# Designing a nanobody against an Hpt domain-containing protein

Our target was an Hpt domain-containing protein from Pararhodobacter zhoushanensis.

Target sequence: MHNSNSTQTTWESPRDIPLVSPQDAVEAAIEELRPRYQIALGEYHKRLEGAFYALLRGAGSAEDLRDVVYIAHRIAGTAGNFGLDDLGQRAREVDEALGPIADAPKQALRHLGLVARLIAALSSTVNKKAS

Starting nanobody, numbered sequentially like the target: DVQLVESGGGLVQPGGSLRLSCAASGRLSSTYVRGWFRQAPGKAREFVVAILIGSGGPDAVSLEGRFTISRDNAKNTVYLQINSLRPEDTAVYYCASLQFLDTSDLYTTEEYIYWGQGTLVTVSS

Computed backbone of the complex, before any changes:
């Protein structure tokens, strides 16, 4: 392996090929990103709570609802990479229910229970107090 | 199971204020929303406000100007502060909690399994 790089998969053929497998390299990259992801989840948690209460009290705007959908869509697409499958599922439920009505905050009111459940999953993930 | 006990209702004049309490006990680990409902004479029970239960988030949320919901996590108690009371606020006020994590509608009484006995608020001159 050391000298034979193998395949010419590597059109840039560095002499020192890593000894880790590609899957191990991906796992290492994910672990390096996890702290930043946790910070992003904390920010999403605060934004989702603000939008949730604005919508619940009838003062929510389409912008608040679009932010909920944006955050849900982002978590649904990313959480699985970090082993956060339950969080990803809660986000997917919100994205699917609210995405089609992102400009209709009155219609979104009947789905606020899904948003509350996503916020609960985020709180548990960000605070790490469960367990 | 979860037990909820409301208190703090009474007779007040218009313009007055009341603070209702809902003390929770029992198996609380799966609850993440506490709601207040009210039922005026001859009417259906209607949603007033809710608060998220959990380790994060604000301890108080002001809704629609006259209503503030808050929580004291150490006592497993939520509060409903009602200011500038009006005769149309006369009702039995109920505290309620969700049992199932899949609920999507916080406004419908059928989504709430655990209920307190209610506390009567009467606003009369």
């Amino acid at each position: 392996m050391h000298n034979s790089n193998s395949t010419q998969t590597t059109w840039e053929s560095p002499r020192d090929i890593p000894l880790v497998s590609p899957q191990d390299a991906v796992e290492a990259a994910i672990e390096e990103l996890r702290p930043r992801y946790q910070i992003a989840l904390g920010e999403y948690h605060k934004r989702l709570e603000g939008a949730f209460y604005a919508l619940l009290r009838g003062a929510g705007s389409a912008e608040d609802l679009r932010d909920v959908v944006y955050i849900a869509h982002r978590i649904a697409g990313t959480a699985g990479n970090f082993g956060l499958d339950d969080l990803g599922q809660r986000a997917r439920e919100v994205d699917e229910a609210l995405g089609p009505i992102a400009d209709a905050p009155k219609q979104a009111l009947r789905h606020l229970g899904l948003v509350a459940r996503l916020i609960a999953a985020l709180s548990s993930t960000v605070n790490k107090k469960a367990s | 199971d979860v037990q909820l006990v409301e208190s703090g209702g009474g007779l007040v004049q218009p313009g007055g204020s009341l603070r209702l309490s809902c003390a929770a006990s029992g198996r609380l680990s799966s609850t993440y929303v506490r709601g207040w409902f009210r039922q005026a004479p001859g009417k259906a029970r209607e949603f007033v406000v809710a608060i998220l239960i959990g380790s994060g988030g604000p301890d108080a949320v002001s809704l629609e100007g006259r209503f503030t919901i808050s929580r004291d996590n150490a006592k497993n108690t939520v509060y409903l502060q009602i200011n500038s009371l009006r005769p149309e606020d006369t009702a039995v006020y109920y505290c309620a909690s969700l049992q199932f994590l899949d609920t999507s509608d916080l406004y419908t009484t059928e989504e709430y399994i655990y209920w307190g006995q209610g506390t009567l608020v009467t606003v009369s001159s």

Every structure and binding outcome here came from computer prediction, and none was measured in the laboratory.

## 1. S55R and D105G

We began with two substitutions in the binder. S55, in CDR2, hydrogen-bonded to target N127, while D105, in CDR3, only grazed target R110 and G113.

The pair ranked lower, so the starting design remained the current lead. R55 made backbone hydrogen bonds with target S123 and N127, and G105 made one with R110. This round alone could not tell us which substitution was costly.

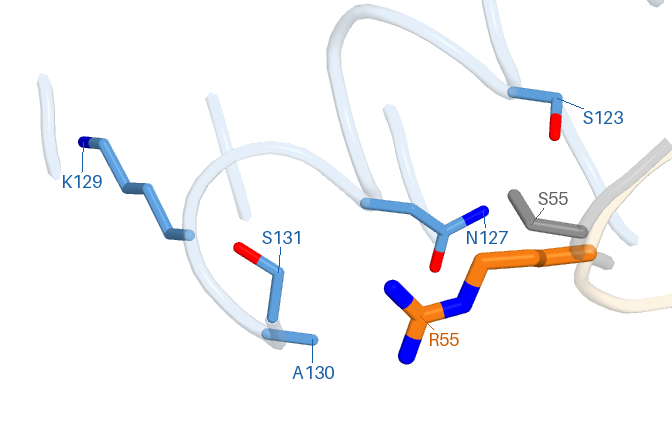
S55R near target S123 and N127, with the old side chain in gray, the new one in orange and target residues in blue. Here and below, any dashes link polar atoms that lie close in one sampled model; the text counts only contacts that most of the models share.

## 2. D105G

Next came D105G by itself, removing the aspartate that brushed target R110 and G113.

This too was predicted to be deleterious, and it was dropped. The glycine again formed a backbone hydrogen bond with target R110. The contacts do not explain the loss, though glycine may have left the loop too flexible.

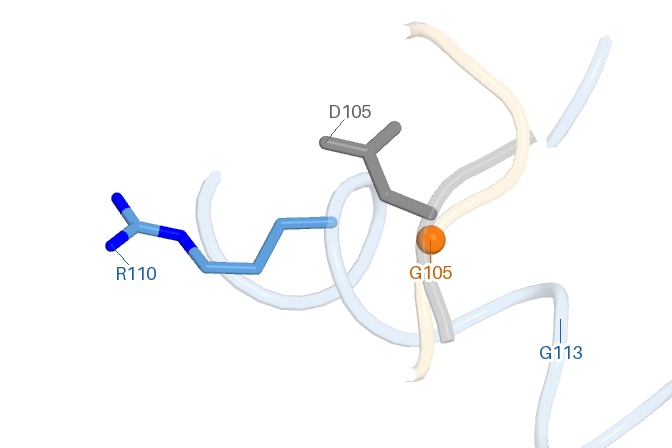
D105G beside target R110 and G113.

## 3. G54Y and D105N

Binder G54, in CDR2, had no consistent contact with the target. It became tyrosine, while D105, at the edge of target R110, became asparagine.

Together they were expected to enhance affinity, and this design became the current lead. Y54 hydrogen-bonded to target H45 and E49 and packed against H45, I119 and S123. N105 rested on R110, and binder S55 traded its bond to N127 for one to S123. Tyrosine plausibly suited this mixed surface, offering a ring for packing and a hydroxyl for polar partners, but the two substitutions shared the credit.

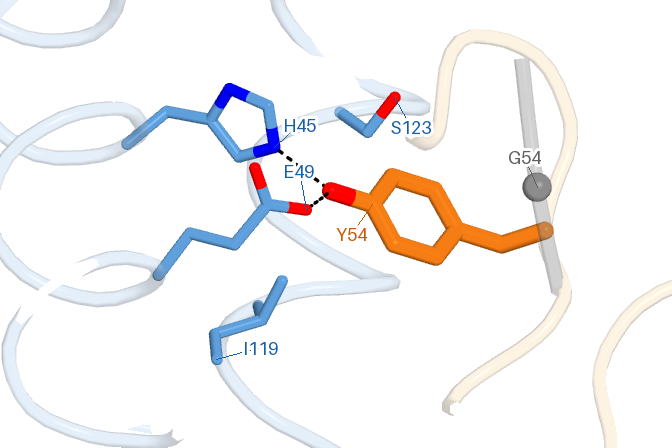
G54Y among target H45, E49, I119 and S123.

## 4. S104D and Y107V

Both of these lay in CDR3. S104 shared a backbone hydrogen bond with target G113, while Y107 packed against target L56 and L109 and hydrogen-bonded to the L56 backbone.

The variant was a better predicted binder, and we carried both forward. D104 formed a salt bridge with target R117, packed on L114 and made backbone bonds with L112 and G113. Binder T103 also gained a backbone bond to R117. V107 hardly reached its neighbors, so the new charge pairing seemed the likelier source of the gain, although neither substitution was tested alone.

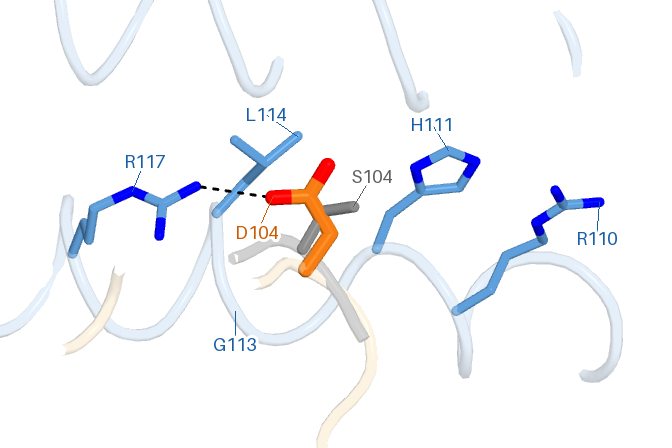
S104D with target R110, H111, G113, L114 and R117.

## 5. T31I, T103G and N105T

In CDR1, T31 only skimmed target A120. In CDR3, T103 made its backbone bond to target R117, and N105 held R110 through packing and a backbone bond.

The combination was predicted to be roughly neutral, leaving the current lead in place. The binder shifted, and I31 packed on target R117 and A120, but G103 barely reached R117 and T105 lost R110. Gains and losses may simply have cancelled.

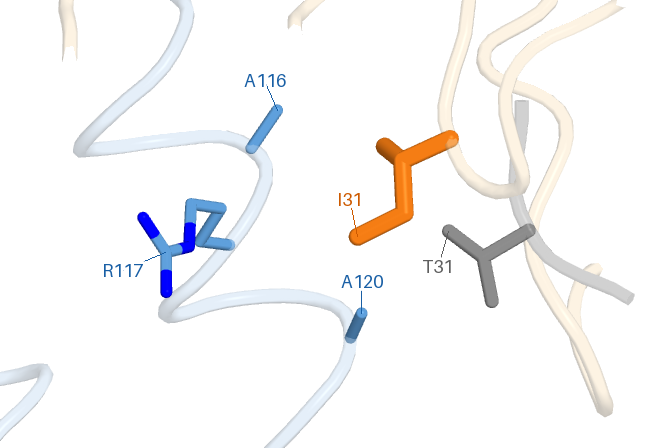
T31I next to target A116, R117 and A120.

## 6. F100I and T103A

Here F100, a CDR3 residue with no lasting target contact, became isoleucine. T103, backbone-bonded to target R117, became alanine.

By the model, this design was less likely to bind, and we set it aside. I100 packed on target G113 and R117, but the binder moved and A103 lost contact. Binder Y54 also lost its packing on H45, S55 its bond to S123, and L101 its packing on A116. The new contacts apparently did not repay those losses.

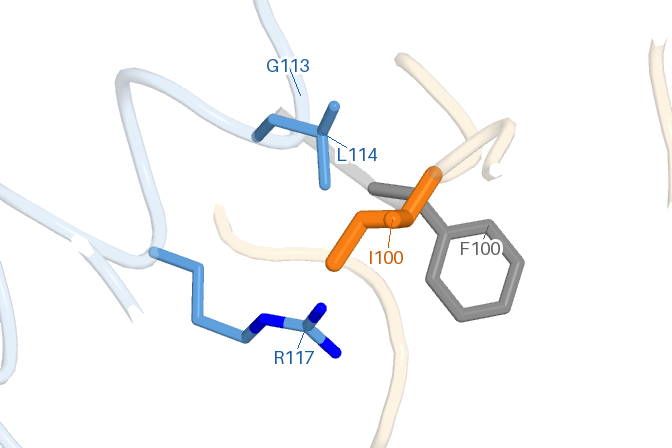
F100I near target G113, L114 and R117, with the old binder overlaid on the new pose.

## 7. A50M, N105Q and L106H

Binder A50, in CDR2, lightly touched target Y53 and L56. N105 held target R110, and its CDR3 neighbor L106 packed against target F52, L112 and G113.

The variant ranked far lower and was discarded. In a shifted pose, M50 packed on target L56, but neither Q105 nor H106 kept a steady contact. Putting a polar histidine where leucine had met a hydrophobic patch was a plausible cause, though three things changed at once.

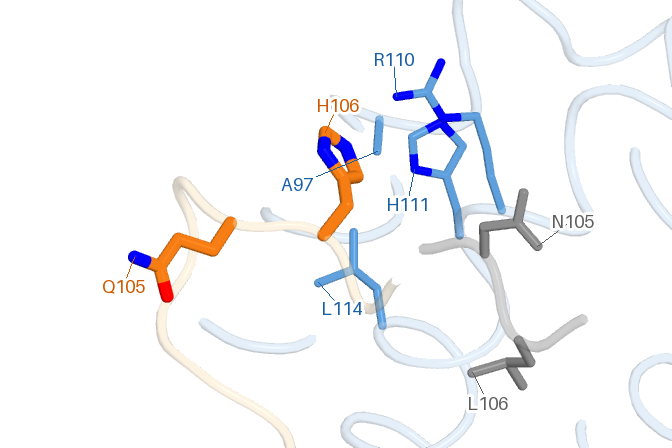
L106H and N105Q with target A97, R110, H111 and L114, the old binder overlaid on the new pose.

## 8. S55T, L101F and T103P

Binder S55 made a backbone bond to target S123. In CDR3, L101 packed on target A116 and R117, and both L101 and T103 made backbone bonds to R117.

These substitutions were expected to reduce affinity sharply, and none was kept. No reliable binding arrangement emerged, so we had no new contacts to read. Proline restricts the backbone and phenylalanine adds bulk, and either might have disturbed the loop around target R117.

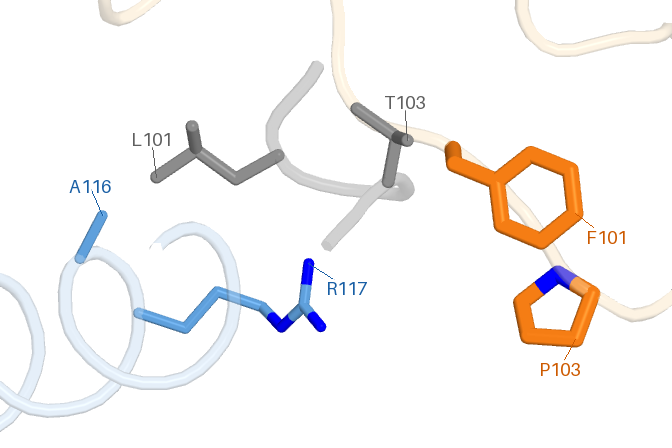
L101F and T103P by target A116 and R117, with the variant overlaid on the earlier pose.

## 9. P58K and F100I

P58, in CDR2, rested against target E49. It became lysine, and F100, still without a steady partner, again became isoleucine.

The ranking hardly moved, so the current lead stood. K58 kept the packing on target E49 and added a backbone hydrogen bond. I100 packed on A116 and R117 and made a backbone bond to R117, but binder L101 lost its A116 packing and R117 bond, and N105 its bond to R110. It looked as though I100 had mostly taken over its neighbor's job.

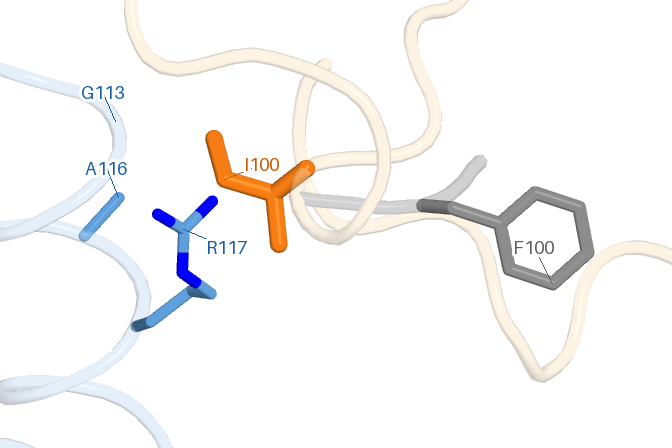
F100I with target G113, A116 and R117, the old binder overlaid on the new pose.

## 10. Y54E and G56R

Binder Y54 hydrogen-bonded to target H45 and E49 and packed on H45, I119 and S123. Nearby in CDR2, G56 only brushed target S123 and N127.

The result was a poorer predicted binder, which we did not keep. R56 made contacts with target H45, S123, V126 and N127, but E54 scarcely touched the target, and binder D104 lost its salt bridge. Glutamate probably fitted badly, lacking the ring and bringing negative charge toward target E49.

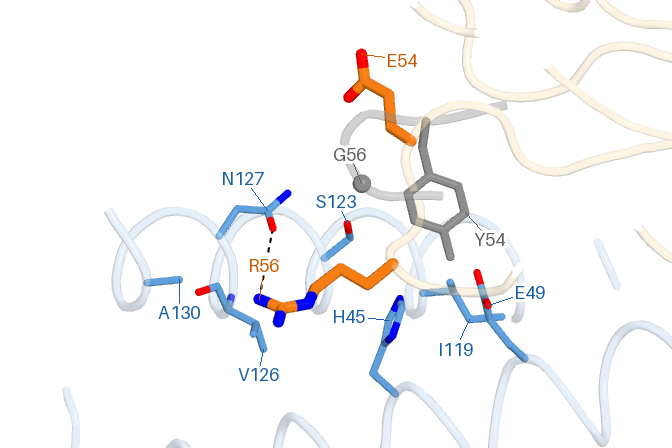
Y54E and G56R with target H45, E49, I119, S123, V126 and N127.

## 11. Y54R, D104V and N105W

This round changed three well-connected binder residues. Y54 lay among target H45, E49, I119 and S123, D104 formed the salt bridge to R117, and N105 held R110.

The set was predicted to be strongly deleterious and was dropped. The model could not place the binder with confidence. Losing the aromatic ring and the salt bridge together may have been too much, but we could not apportion the blame.

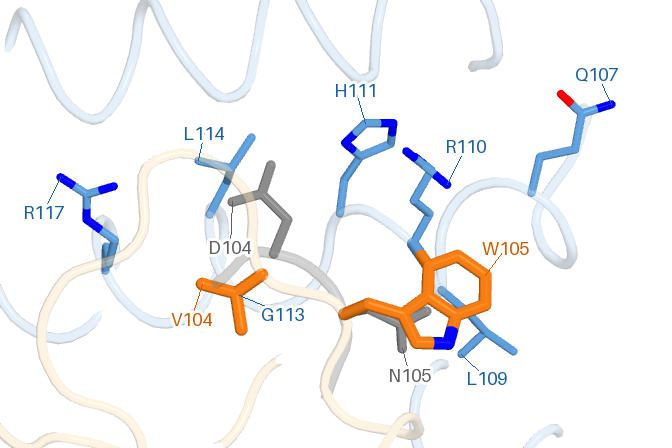
D104V and N105W near target R110, H111, G113, L114 and R117.

## 12. F100I, L101D and T103A

Back in CDR3, F100 had no stable contact, L101 packed on target A116 and R117, and L101 and T103 both made backbone bonds to R117.

This variant was more likely to bind, by the model, and became the current lead. I100 packed on target A116 and R117, I100 and A103 each made a backbone bond to R117, and D101 only grazed it.

Compare this with round 6, which differed only in lacking L101D. In this setting, then, the aspartate made the difference. Perhaps it left room for I100 while adding negative charge near the target's arginine, although no salt bridge appeared for it.

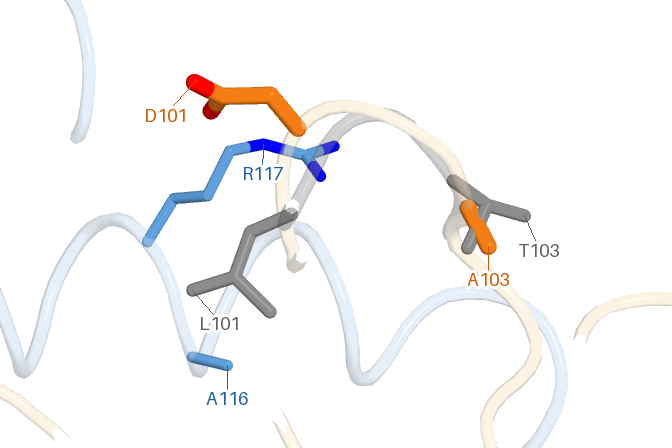
L101D and T103A beside target A116 and R117.

## 13. I100K and D104N

Both binder positions engaged target R117, I100 through packing and a backbone bond, and D104 through its salt bridge.

The pair was expected to reduce affinity, so the current lead was unchanged. K100 made no steady contact. N104 kept the backbone bonds to target L112 and G113 and the packing on L114, but offered R117 only a hydrogen bond. Both substitutions made the loop less negative, which probably suited that arginine poorly.

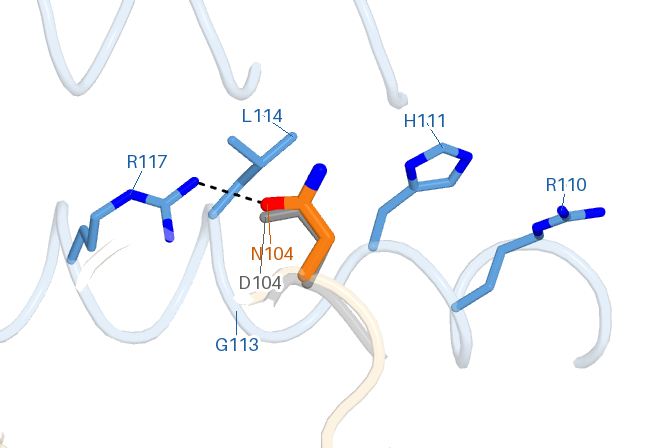
D104N with target R110, H111, G113, L114 and R117.

## 14. P58K

P58K now returned on its own, replacing the proline that packed against target E49.

It was predicted to be beneficial, and we kept it. K58 packed on target E49 and added a backbone hydrogen bond, while binder D101 settled against R117 and framework L63 against R57. Binder S55 lost its bond to S123, and E64 its salt bridge with R57. A freer backbone or positive charge near E49 may have helped, though K58 formed no salt bridge. Since round 9 was neutral, the benefit may depend on the rest of the binder.

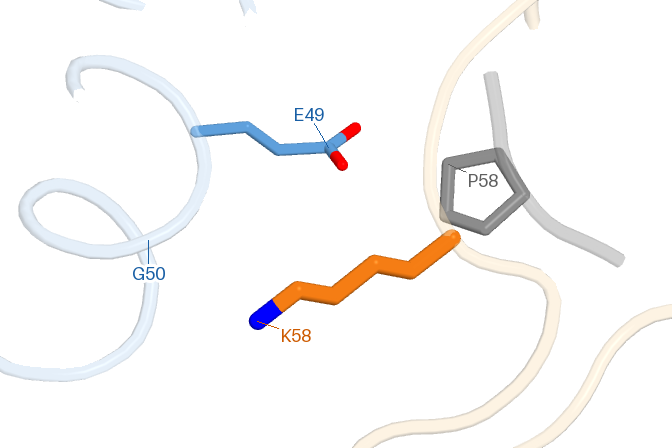
P58K by target E49 and G50, with the old binder overlaid on the new pose.

## 15. L52F and S55R

In CDR2, binder L52 packed on target F52, A116 and I119 and made a backbone bond to Y53. Binder S55 by now barely reached target S123 and N127.

This was a much poorer predicted binder, and neither substitution was retained. It yielded no trustworthy pose. Phenylalanine may have been too large for the leucine's site, but S55R had also appeared in a lower-ranked design and could have contributed.

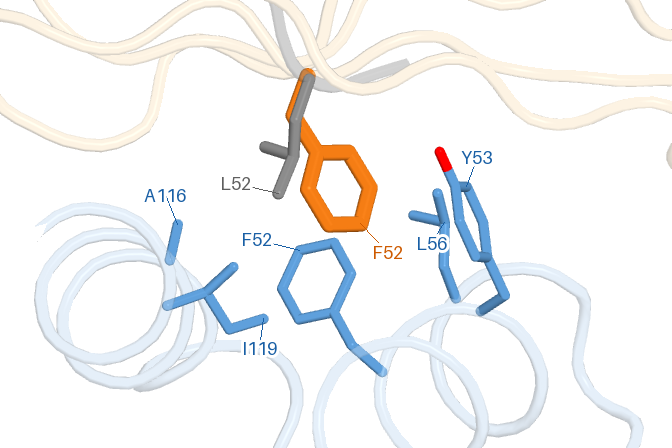
Binder L52F among target F52, Y53, L56, A116 and I119.

## 16. A50M, Y54V and L106N

Binder A50 skimmed target Y53 and L56. Y54 hydrogen-bonded to target H45 and E49 and packed on I119 and S123, while L106 lay against target F52, L112 and G113.

The design ranked far below the current lead and was discarded, with no dependable pose to inspect. Valine could not supply tyrosine's hydrogen bonds, and asparagine was likely a poor match for a hydrophobic patch. As in round 7, A50M came along with the loss of L106, so their effects stayed entangled.

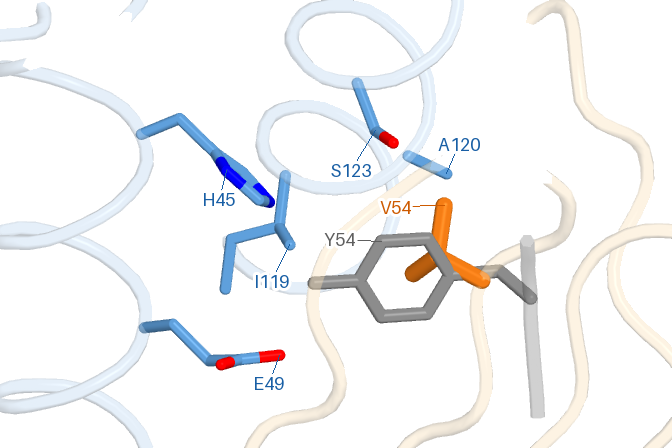
Y54V with target H45, E49, I119, A120 and S123, the variant overlaid on the earlier pose.

## What this target wants from a binder

The best design was the one from round 14, carrying G54Y, P58K, F100I, L101D, T103A, S104D, D105N and Y107V. It ranked far higher than the start, with a confidently predicted interface.

Its sequence: DVQLVESGGGLVQPGGSLRLSCAASGRLSSTYVRGWFRQAPGKAREFVVAILIYSGGKDAVSLEGRFTISRDNAKNTVYLQINSLRPEDTAVYYCASLQIDDADNLVTTEEYIYWGQGTLVTVSS

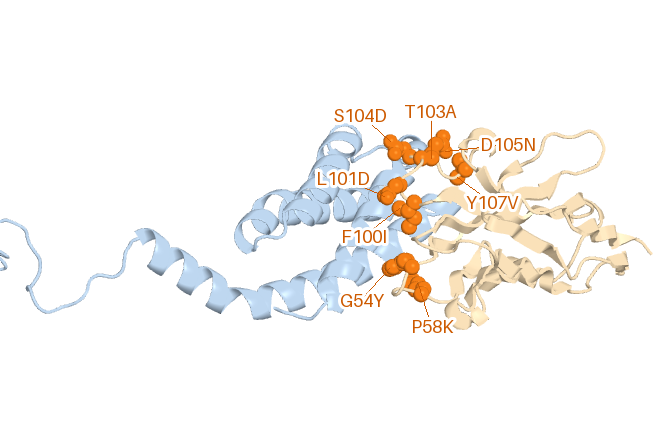
The final complex, with the target in pale blue, the binder in pale orange and side chains that differ from the start as orange spheres.

So what did the predictions favor? In CDR3, they favored a loop built around target R117, with isoleucine packing at 100, aspartate at 101, a backbone bond from alanine at 103, and aspartate at 104 for the salt bridge. Asparagine at 105 held target R110.

They also favored leucines at binder 52 and 106, against the hydrophobic surface around target F52, with framework F47, V61 and L63 covering target L56, Y53 and R57. In CDR2, tyrosine at 54 combined packing with hydrogen bonds to target H45 and E49, and lysine at 58 added a backbone bond to E49.

The predictions disfavored glycine at binder 105, and designs that replaced Y54, removed the charge at 104, enlarged L52 or made 106 polar. Apart from the glycine, those warnings came from combined substitutions, so they are less certain position by position. Extra contacts alone did not ensure better predicted binding, particularly when established ones were lost.